Designing a minibinder against a glutathione S-transferase family protein

The surface this binder covers is made of several helices, a short strand and the loops beside them, with hydrophobic side chains over much of it and a few charges around the rim. It belongs to a glutathione S-transferase family protein from Alphaproteobacteria.

Target sequence: VQDGETIMVESIAILEYLLARHGSGSLAVAPDDPVFASYLQFLHLGEAGLAGPMNTVIVGRQLAPEAERDARVTCWALETFESRLGLVIRRLADCPYLAGDRFTAADISVSYALLLGMRTGNYVPGPTERDYLARTTARPAYVRAMESCKATKAWAARSPGL

Starting binder, 68 residues: MEIVEVEITVDDDGEVVVTVTVEDDDGNESTLVVVFPGDDAFVEAIWYLLFFIFSPFRPNPPRVRIRS

Structure prediction before any mutation:
Amino acid sequence: VQDGETIMVESIAILEYLLARHGSGSLAVAPDDPVFASYLQFLHLGEAGLAGPMNTVIVGRQLAPEAERDARVTCWALETFESRLGLVIRRLADCPYLAGDRFTAADISVSYALLLGMRTGNYVPGPTERDYLARTTARPAYVRAMESCKATKAWAARSPGL
Amino acid sequence: MEIVEVEITVDDDGEVVVTVTVEDDDGNESTLVVVFPGDDAFVEAIWYLLFFIFSPFRPNPPRVRIRS
Repeated sequence: VQDGETIMVESIAILEYLLARHGSGSLAVAPDDPVFASYLQFLHLGEAGLAGPMNTVIVGRQLAPEAERDARVTCWALETFESRLGLVIRRLADCPYLAGDRFTAADISVSYALLLGMRTGNYVPGPTERDYLARTTARPAYVRAMESCKATKAWAARSPGL
Repeated sequence: MEIVEVEITVDDDGEVVVTVTVEDDDGNESTLVVVFPGDDAFVEAIWYLLFFIFSPFRPNPPRVRIRS
């Protein structure tokens, strides 16, 4: 529908919008579902409690000019990440996924944040998180999405004027 | 190279098309279209958006235009 044009920022807001307007419902949890609070919590924790703090760690260790790095701020960010990771680990002791027995957008949000920390060398998963990420990243949609990301990065690196 | 615009189109059959516009340091724009067909296109596109489009280090996030 031509009238459906929307302009947004914020990754979790965009994810929630797409799920509410265009999703099949299989990735979301209805408000009256007993696991809705867990779903909502972890959907938002992925960005606010894990990826955001990890971004601060990455900047403080790797990206900021060395003279501008603040060890105290970096340490606080890492402690925040680790505290929130504790919540993920405790939930995964009871369920294979963060909202229970099925994969939802909450798992996408948190998996992204953990993978960010791993790929930048700032987080090493323990056995629980490793097994969890094996479940979420073995899915065909994830594998194909990563292939598309690689192709797009190769395209961007070869563009004239770059 | 900077991502300046992302357009997401979702059709009635669930196919997701992501159009990415990037700008180089000279102001030249280039566009790439990525198509996610099939039964899990929505999940695939969400992963792609998170890992490629939403950079944690972009102070000016790209505009995301969503059409259905």

The binder lays its single helix across the target's helices, follows it with a loop, and pairs its last strand with the target's strand. Every structure and outcome here is computed, and none is measured. Each variant carries mutations in the binder and is compared with the reference, the best design so far.

1. What happens with D40L, E44K and F54Y? The binder's Asp40 and Glu44 both form salt bridges with target Arg144, while its loop residue Phe54 rests on target Ser11 and Ile14. The variant is a far poorer predicted binder and is dropped. It has no reliable pose, so its contacts cannot be read. Removing both acids and placing a lysine near an arginine is a plausible cause, though the mutations cannot be separated.

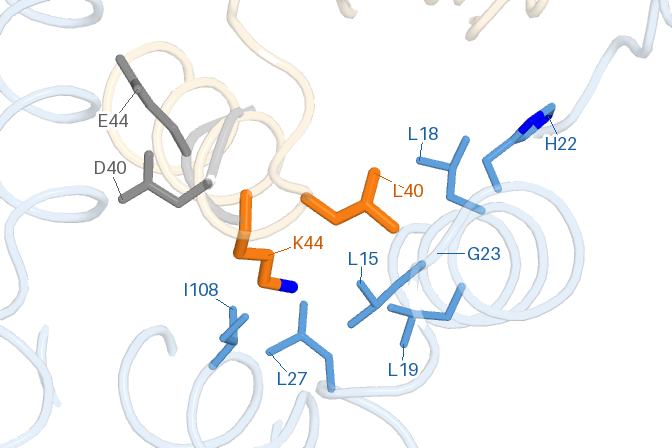
E44K and D40L, laid onto the earlier design's pose, with target Leu15, Leu18, Leu19 and His22; old side chains are gray, new ones orange and target residues blue. Dashes in these pictures mark polar contacts in a single prediction; the discussion ignores those that don't recur across predictions.

2. How does the binder respond to F36A, F42V, I66L and R67S? Its Phe36 grazes target Ser148, and Phe42 covers target Leu18, Leu19, His22, Gly23 and Leu27. In its last strand, Ile66 touches target Tyr17 and Leu18, and Arg67 pairs with target Glu5. Predicted binding is about the same, so the reference stays. Ala36 and Ser67 make no lasting contact and Val42 covers less, while Leu66 keeps the backbone hydrogen bond to target Thr6. Gains and losses may be cancelling.

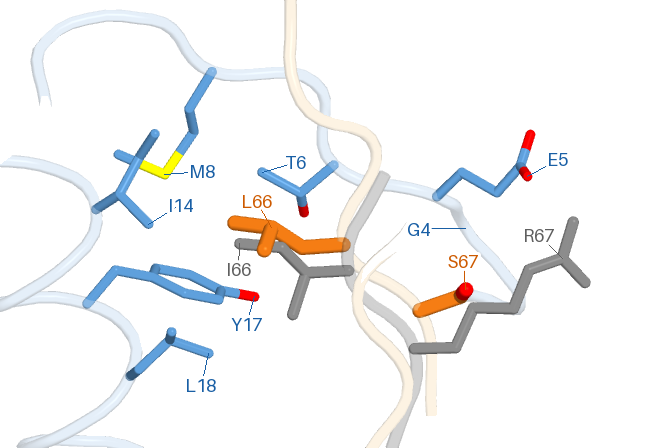
I66L and R67S with target Glu5, Thr6, Met8, Tyr17 and Leu18.

3. And F42V alone? The binder's Phe42 sits early in its helix, spread over the target from Leu18 to Leu27. This is a better predicted binder and becomes the reference. Valine touches only target Leu18 and His22, and the binder's Ile46 trades target Ile108 for Leu18. Since less contact does better, the ring may have been too bulky for the helix to settle comfortably.

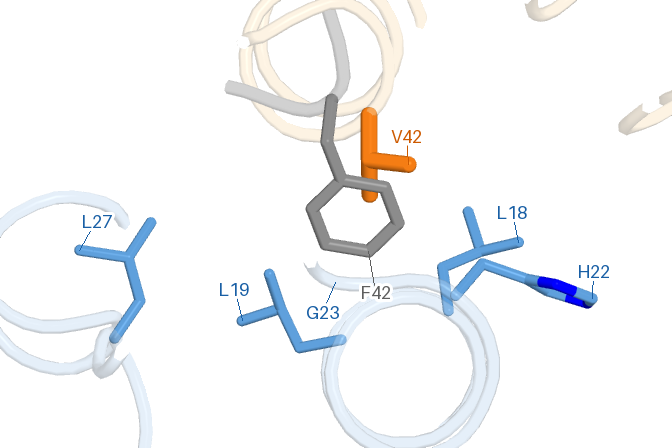
F42V with target Leu18, Leu19, His22, Gly23 and Leu27.

4. What do W47F, L49K and I66L do together? In the binder's helix, Trp47 sits among target Ile108, Ser111, Tyr142 and Ala145, and Leu49 brushes target Ile14 and Leu18. Its Ile66 lies on target Met8, Tyr17 and Leu18. The result is a far poorer predicted binder, with no dependable pose, and is discarded. I66L was tolerated in variant 2, so suspicion falls on the smaller ring at 47, the charge beside hydrophobic residues at 49, or both.

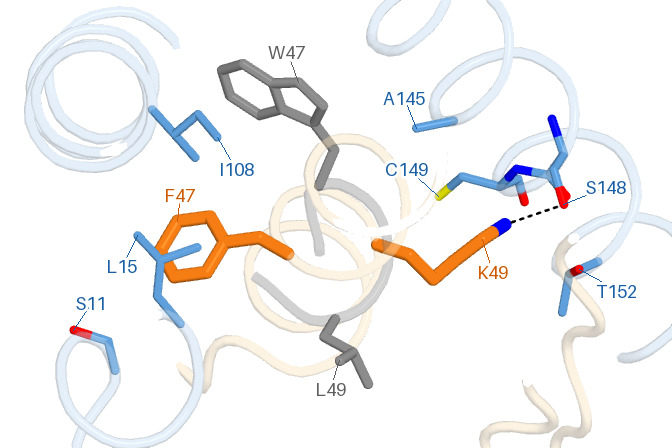
W47F and L49K with target Ser11, Leu15, Ile108, Ala145 and Cys149.

5. What is the effect of R63P? The binder's Arg63 lies against target Ile7, just before the paired strand. The change gives a better predicted binder and is carried forward. Proline touches target Val9 instead. Its ring restricts the backbone, which may hold the loop in a shape ready for strand pairing.

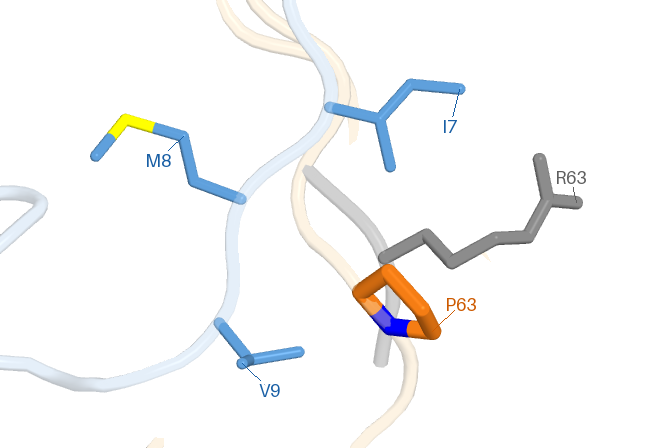
R63P with target Ile7, Met8 and Val9.

6. Does M1G make a difference? The binder's first residue, Met1, touches target Leu162. Predicted binding hardly moves, and the reference is kept. Glycine loses the contact, suggesting that this meeting of two chain ends contributes little.

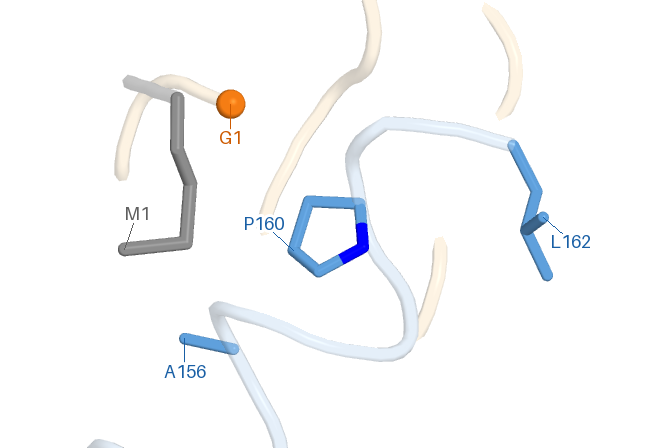
M1G with target Ala156, Pro160 and Leu162.

7. How about M1Y, F52N and R65H? The binder's Met1 touches target Leu162, Phe52 at the end of its helix rests on target Thr152, and Arg65 forms a salt bridge with target Glu5. This variant is a poorer predicted binder and is set aside. Tyr1 adds target Ala156, Asn52 shifts to target Cys149, and His65 makes a hydrogen bond in place of the salt bridge. The smaller side chain at 52 or the lost charge at 65 could be responsible.

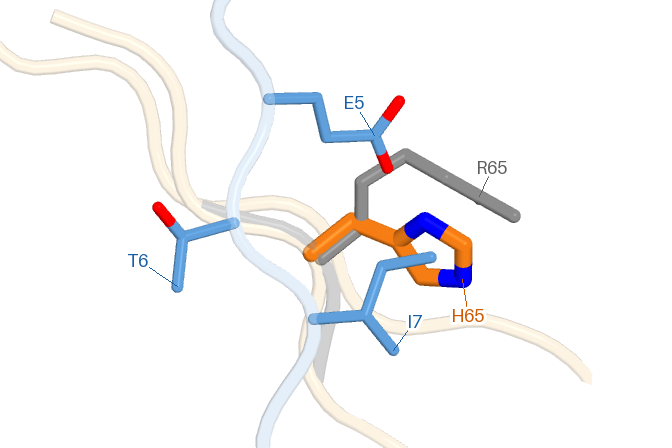
R65H with target Glu5, Thr6 and Ile7.

8. What comes of L32Q, Y48F, L49M and F52K? The binder's Leu32 and Phe52 both touch target Thr152, with Leu32 also on Trp155. Its Tyr48 lies on target Ser148 and Cys149 and hydrogen-bonds to Thr152, while Leu49 skims target Ile14 and Leu18. The variant is neither a better nor a poorer predicted binder, so nothing is adopted. Phe48 keeps the packing without the hydrogen bond, and Met49 stays marginal. Gln32 bonds to the target backbone at Lys153, and Lys52 bonds to target Cys149 and Thr152, so this edge appears to accept polar side chains.

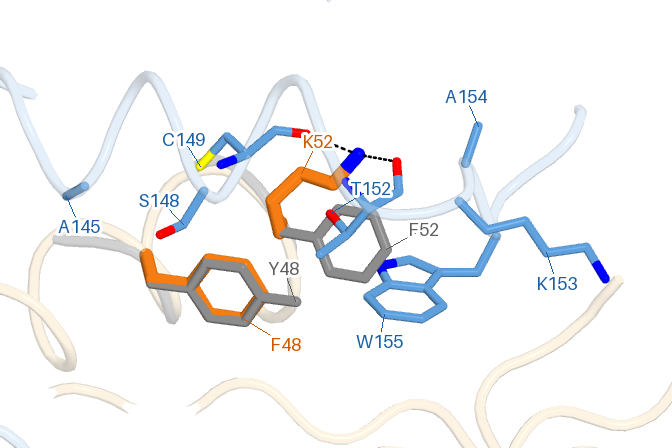
Y48F and F52K with target Ser148, Cys149, Thr152 and Trp155.

9. Where do D25V, F54D, P56I and R65N lead? The binder's Asp25 has no stable contact, Phe54 covers target Ser11 and Ile14, Pro56 meets target Asn55, Ile58 and Leu116, and Arg65 pairs with target Glu5. Predicted binding comes out level, leaving the reference in place. Val25 remains free, Ile56 loses the proline's contacts and Asn65 loses the salt bridge. However, Asp54 hydrogen-bonds to target Tyr112 and the binder's Arg58 finds target Glu47, so the loop may compensate by rearranging.

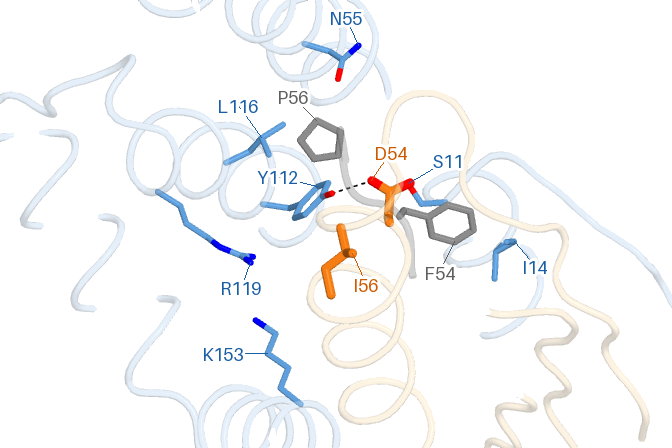
F54D and P56I with target Ser11, Ile14, Asn55, Tyr112 and Leu116.

10. What does R65K change? The binder's Arg65 reaches from the paired strand to target Glu5. The variant is an equally good predicted binder and does not replace the reference. Lysine keeps the salt bridge, so either positive side chain seems to serve.

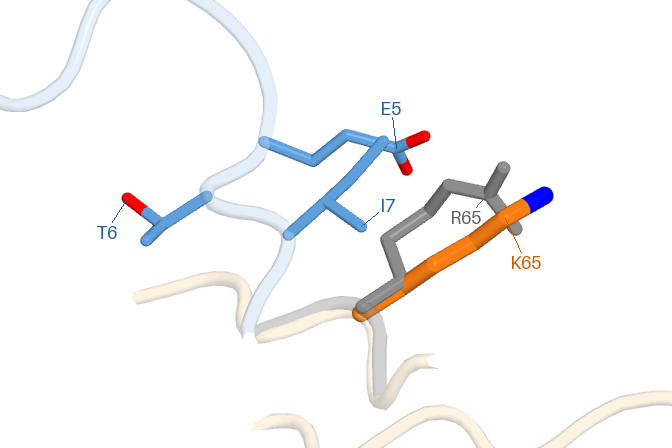
R65K with target Glu5, Thr6 and Ile7.

11. Does F52Y matter? The binder's Phe52 rests on target Thr152. The prediction is essentially unchanged, and phenylalanine stays. Tyrosine also reaches target Lys153, but its hydroxyl gains no hydrogen bond, which may be why it adds nothing.

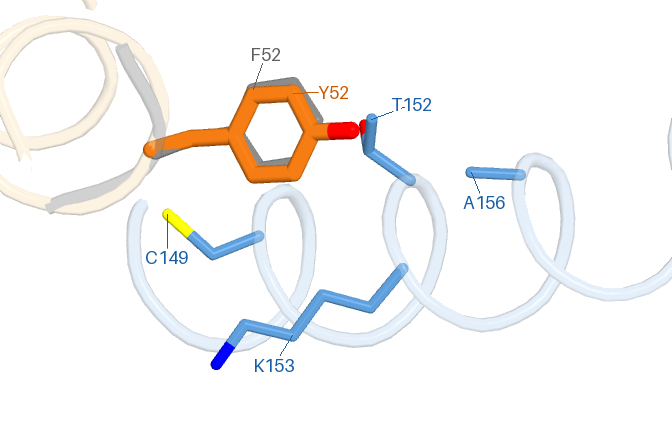
F52Y with target Cys149, Thr152, Lys153 and Ala156.

12. What follows from E44S, L50Y and I66P? The binder's Glu44 pairs with target Arg144, Leu50 touches target Tyr112, and Ile66 makes a backbone hydrogen bond with target Thr6. Together they make a poorer predicted binder, which is not kept. Tyr50 adds target Ser11, Leu15 and Ile108, but Ser44 loses the salt bridge. Pro66 loses its contacts, and the neighbouring backbone bond from binder Val64 to target Met8 goes too. Proline has no amide hydrogen to donate, so it probably disrupts the strand pairing.

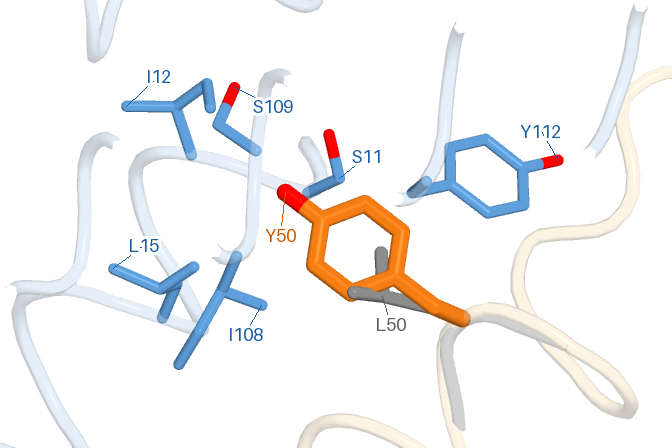
L50Y with target Ser11, Leu15, Ile108 and Tyr112.

13. How do I8V, L32R and Y48F fare? The binder's Ile8 just reaches target Leu18, Leu32 lies on target Thr152 and Trp155, and Tyr48 hydrogen-bonds to that threonine. A better predicted binder results, and it becomes the reference. Val8 stays peripheral, Phe48 keeps the ring's packing, and Arg32 adds target Ala151 and a hydrogen bond to Thr152. Arginine may usefully take over the bond that tyrosine gives up, although no mutation here is tested alone.

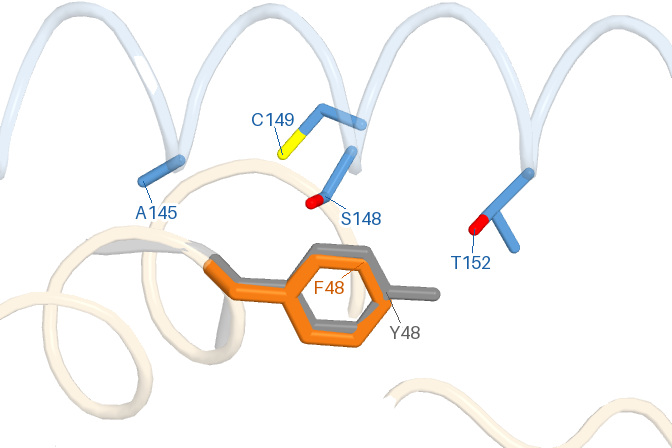
Y48F with target Ala145, Ser148, Cys149 and Thr152.

14. What about E44Q, L49F, F52N and R65T? The binder's Glu44 and Arg65 pair with target Arg144 and Glu5 respectively, Leu49 grazes target Ile14 and Leu18, and Phe52 covers target Thr152 and Lys153. The combination is a poorer predicted binder and is left behind. Phe49 settles on target Leu18, but both salt bridges vanish, Asn52 moves to target Cys149, and the binder's Arg32 lets go of Thr152. Variant 9 tolerated an uncharged residue at 65, which makes positions 44 and 52 the likelier causes.

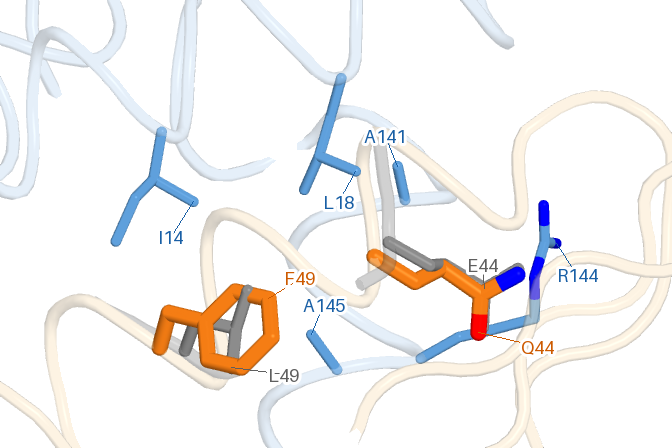
E44Q and L49F with target Ile14, Leu18, Ala141 and Arg144.

15. What does E44D do by itself? The binder's Glu44 touches target Ala141 and pairs with Arg144. Predicted binding holds steady, and so does the reference. Aspartate keeps both interactions, suggesting that charge matters more than length here.

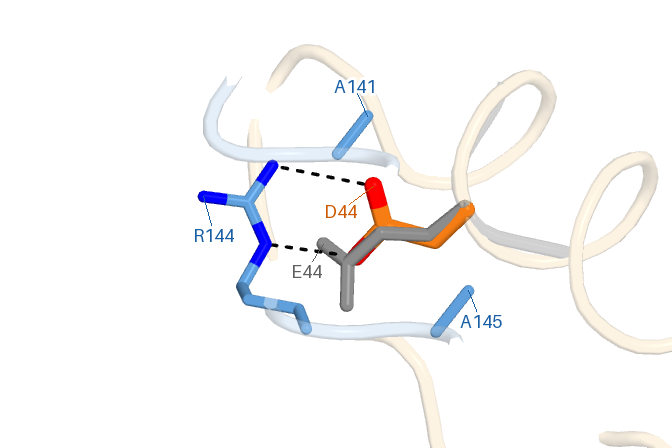
E44D with target Ala141, Arg144 and Ala145.

16. And E44D together with V10I, F52E and S55N? Besides the Glu44 salt bridge, these involve the binder's Val10 on target His22, Phe52 on target Thr152 and Lys153, and Ser55, which skims target Tyr112. This one is a better predicted binder, and all four mutations enter the reference. Ile10 and Asp44 keep their partners, Glu52 hydrogen-bonds to the target backbone at Lys150 and Ala151, and the binder's Asn55 reaches target Trp155. Binder Arg32 now bonds to the backbone of target Ser148, though it sits near the like charge of Lys150. As E44D alone was neutral, the gain plausibly comes from the new contacts at 52 and 55.

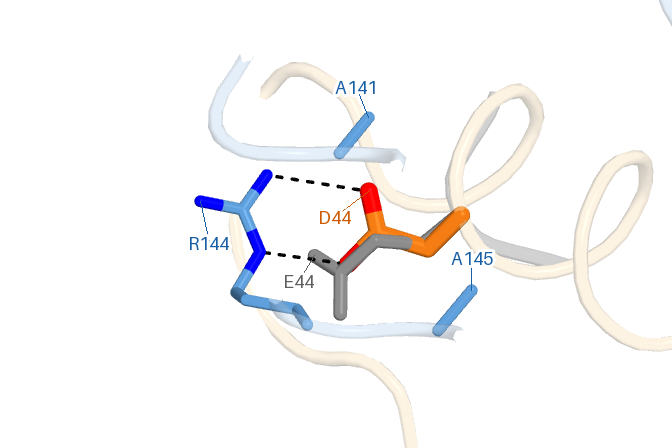
E44D with target Ala141, Arg144 and Ala145.

17. What is the result of F36I, F54Y, R58Q and R67L? The binder's Phe36 touches target Ala145, Phe54 covers target Ser11 and Ile14, Arg58 has no regular partner, and Arg67 pairs with target Glu5. The variant is a comparable predicted binder and is not adopted. Ile36 and Gln58 make no stable contact, and Leu67 lies on target Gln2 and Glu5 without a salt bridge. Tyr54 behaves like phenylalanine, which points to the lost acids as the trouble in variant 1.

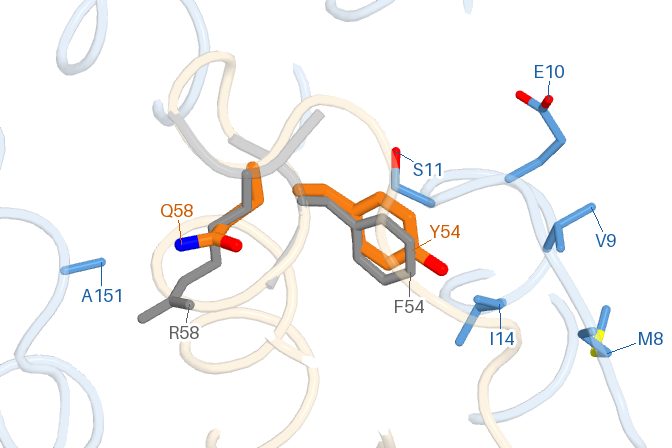
F54Y and R58Q with target Met8, Val9, Ser11 and Ile14.

18. Does D40E alter anything? The binder's Asp40, just before the helix, has no lasting target contact in this reference. Predicted binding is much the same, so aspartate remains. Glutamate reaches target Arg144 and forms a salt bridge, but a second acid may add little when binder Asp44 already pairs with that arginine.

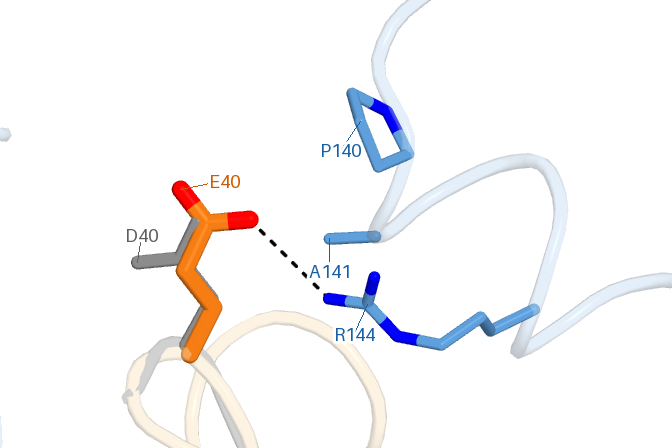
D40E with target Pro140, Ala141 and Arg144.

19. How do I10V, D44N and N55R play out? The binder's Ile10 touches target His22, Asp44 pairs with target Arg144, and its Asn55 rests on target Trp155. The outcome is a far poorer predicted binder, and the reference stands. Val10 keeps its contact, Asn44 makes only a hydrogen bond to the arginine, and Arg55 touches target Ala151 and Trp155. The lost salt bridge is a likely contributor, since every variant without an acid at 44 does worse, but the added charge at 55 may share the blame.

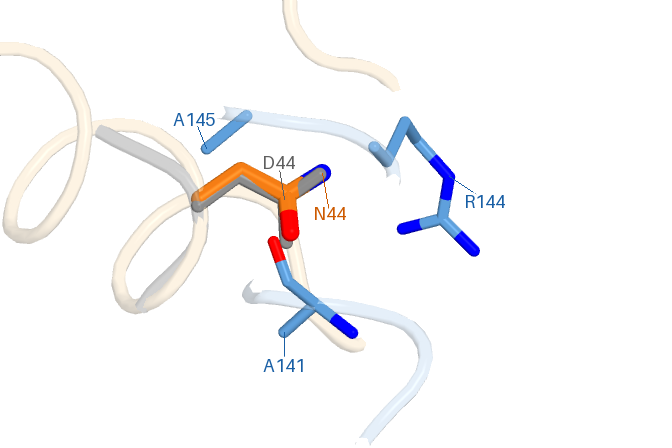
D44N with target Ala141, Arg144 and Ala145.

The best design is variant 16, a far better predicted binder than the start, with a confidently modelled interface. It carries I8V, V10I, L32R, F42V, E44D, Y48F, F52E, S55N and R63P.

Final sequence: MEIVEVEVTIDDDGEVVVTVTVEDDDGNESTRVVVFPGDDAVVDAIWFLLFEIFNPFRPNPPPVRIRS

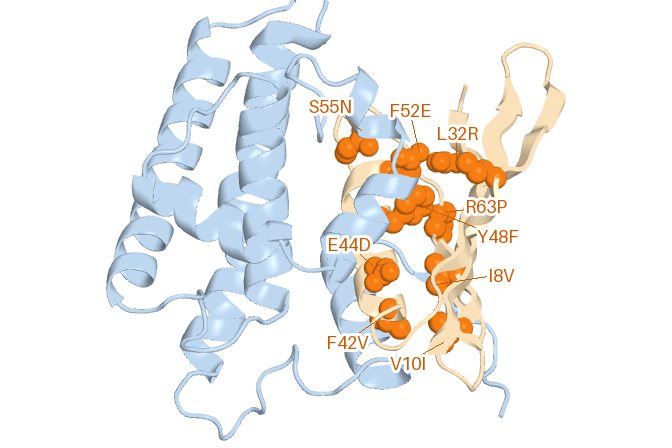
The whole final complex, with the target pale blue, the binder pale orange and the side chains that differ from the start as orange spheres.

For this target, the predictions favor a binder helix with a hydrophobic face and an acid at one end. Binder Trp47 fills the space among target Ile108, Ser111, Tyr142 and Ala145, supported by Ile46, Phe48, Leu50 and Phe51, although Ile46 and Phe51 are never varied. Position 42 does better with valine than phenylalanine against target Leu18. Position 44 favors aspartate or glutamate facing target Arg144, a consistent pattern even though the acid is only ever removed alongside other mutations.

Along the paired strand, the predictions favor proline at binder position 63, backbone hydrogen bonds from 64 and 66 to target Met8 and Thr6, and isoleucine or leucine at 66. Near target Ser148 to Trp155, the best design uses polar side chains: Arg32, Glu52 and Asn55. The binder's first residue and its salt bridges to target Glu5 seem more negotiable. The changes to avoid, each seen only in combinations, are a neutral or positive residue at 44, proline at 66, asparagine at 52, arginine at 55, and a smaller ring at 47 together with lysine at 49.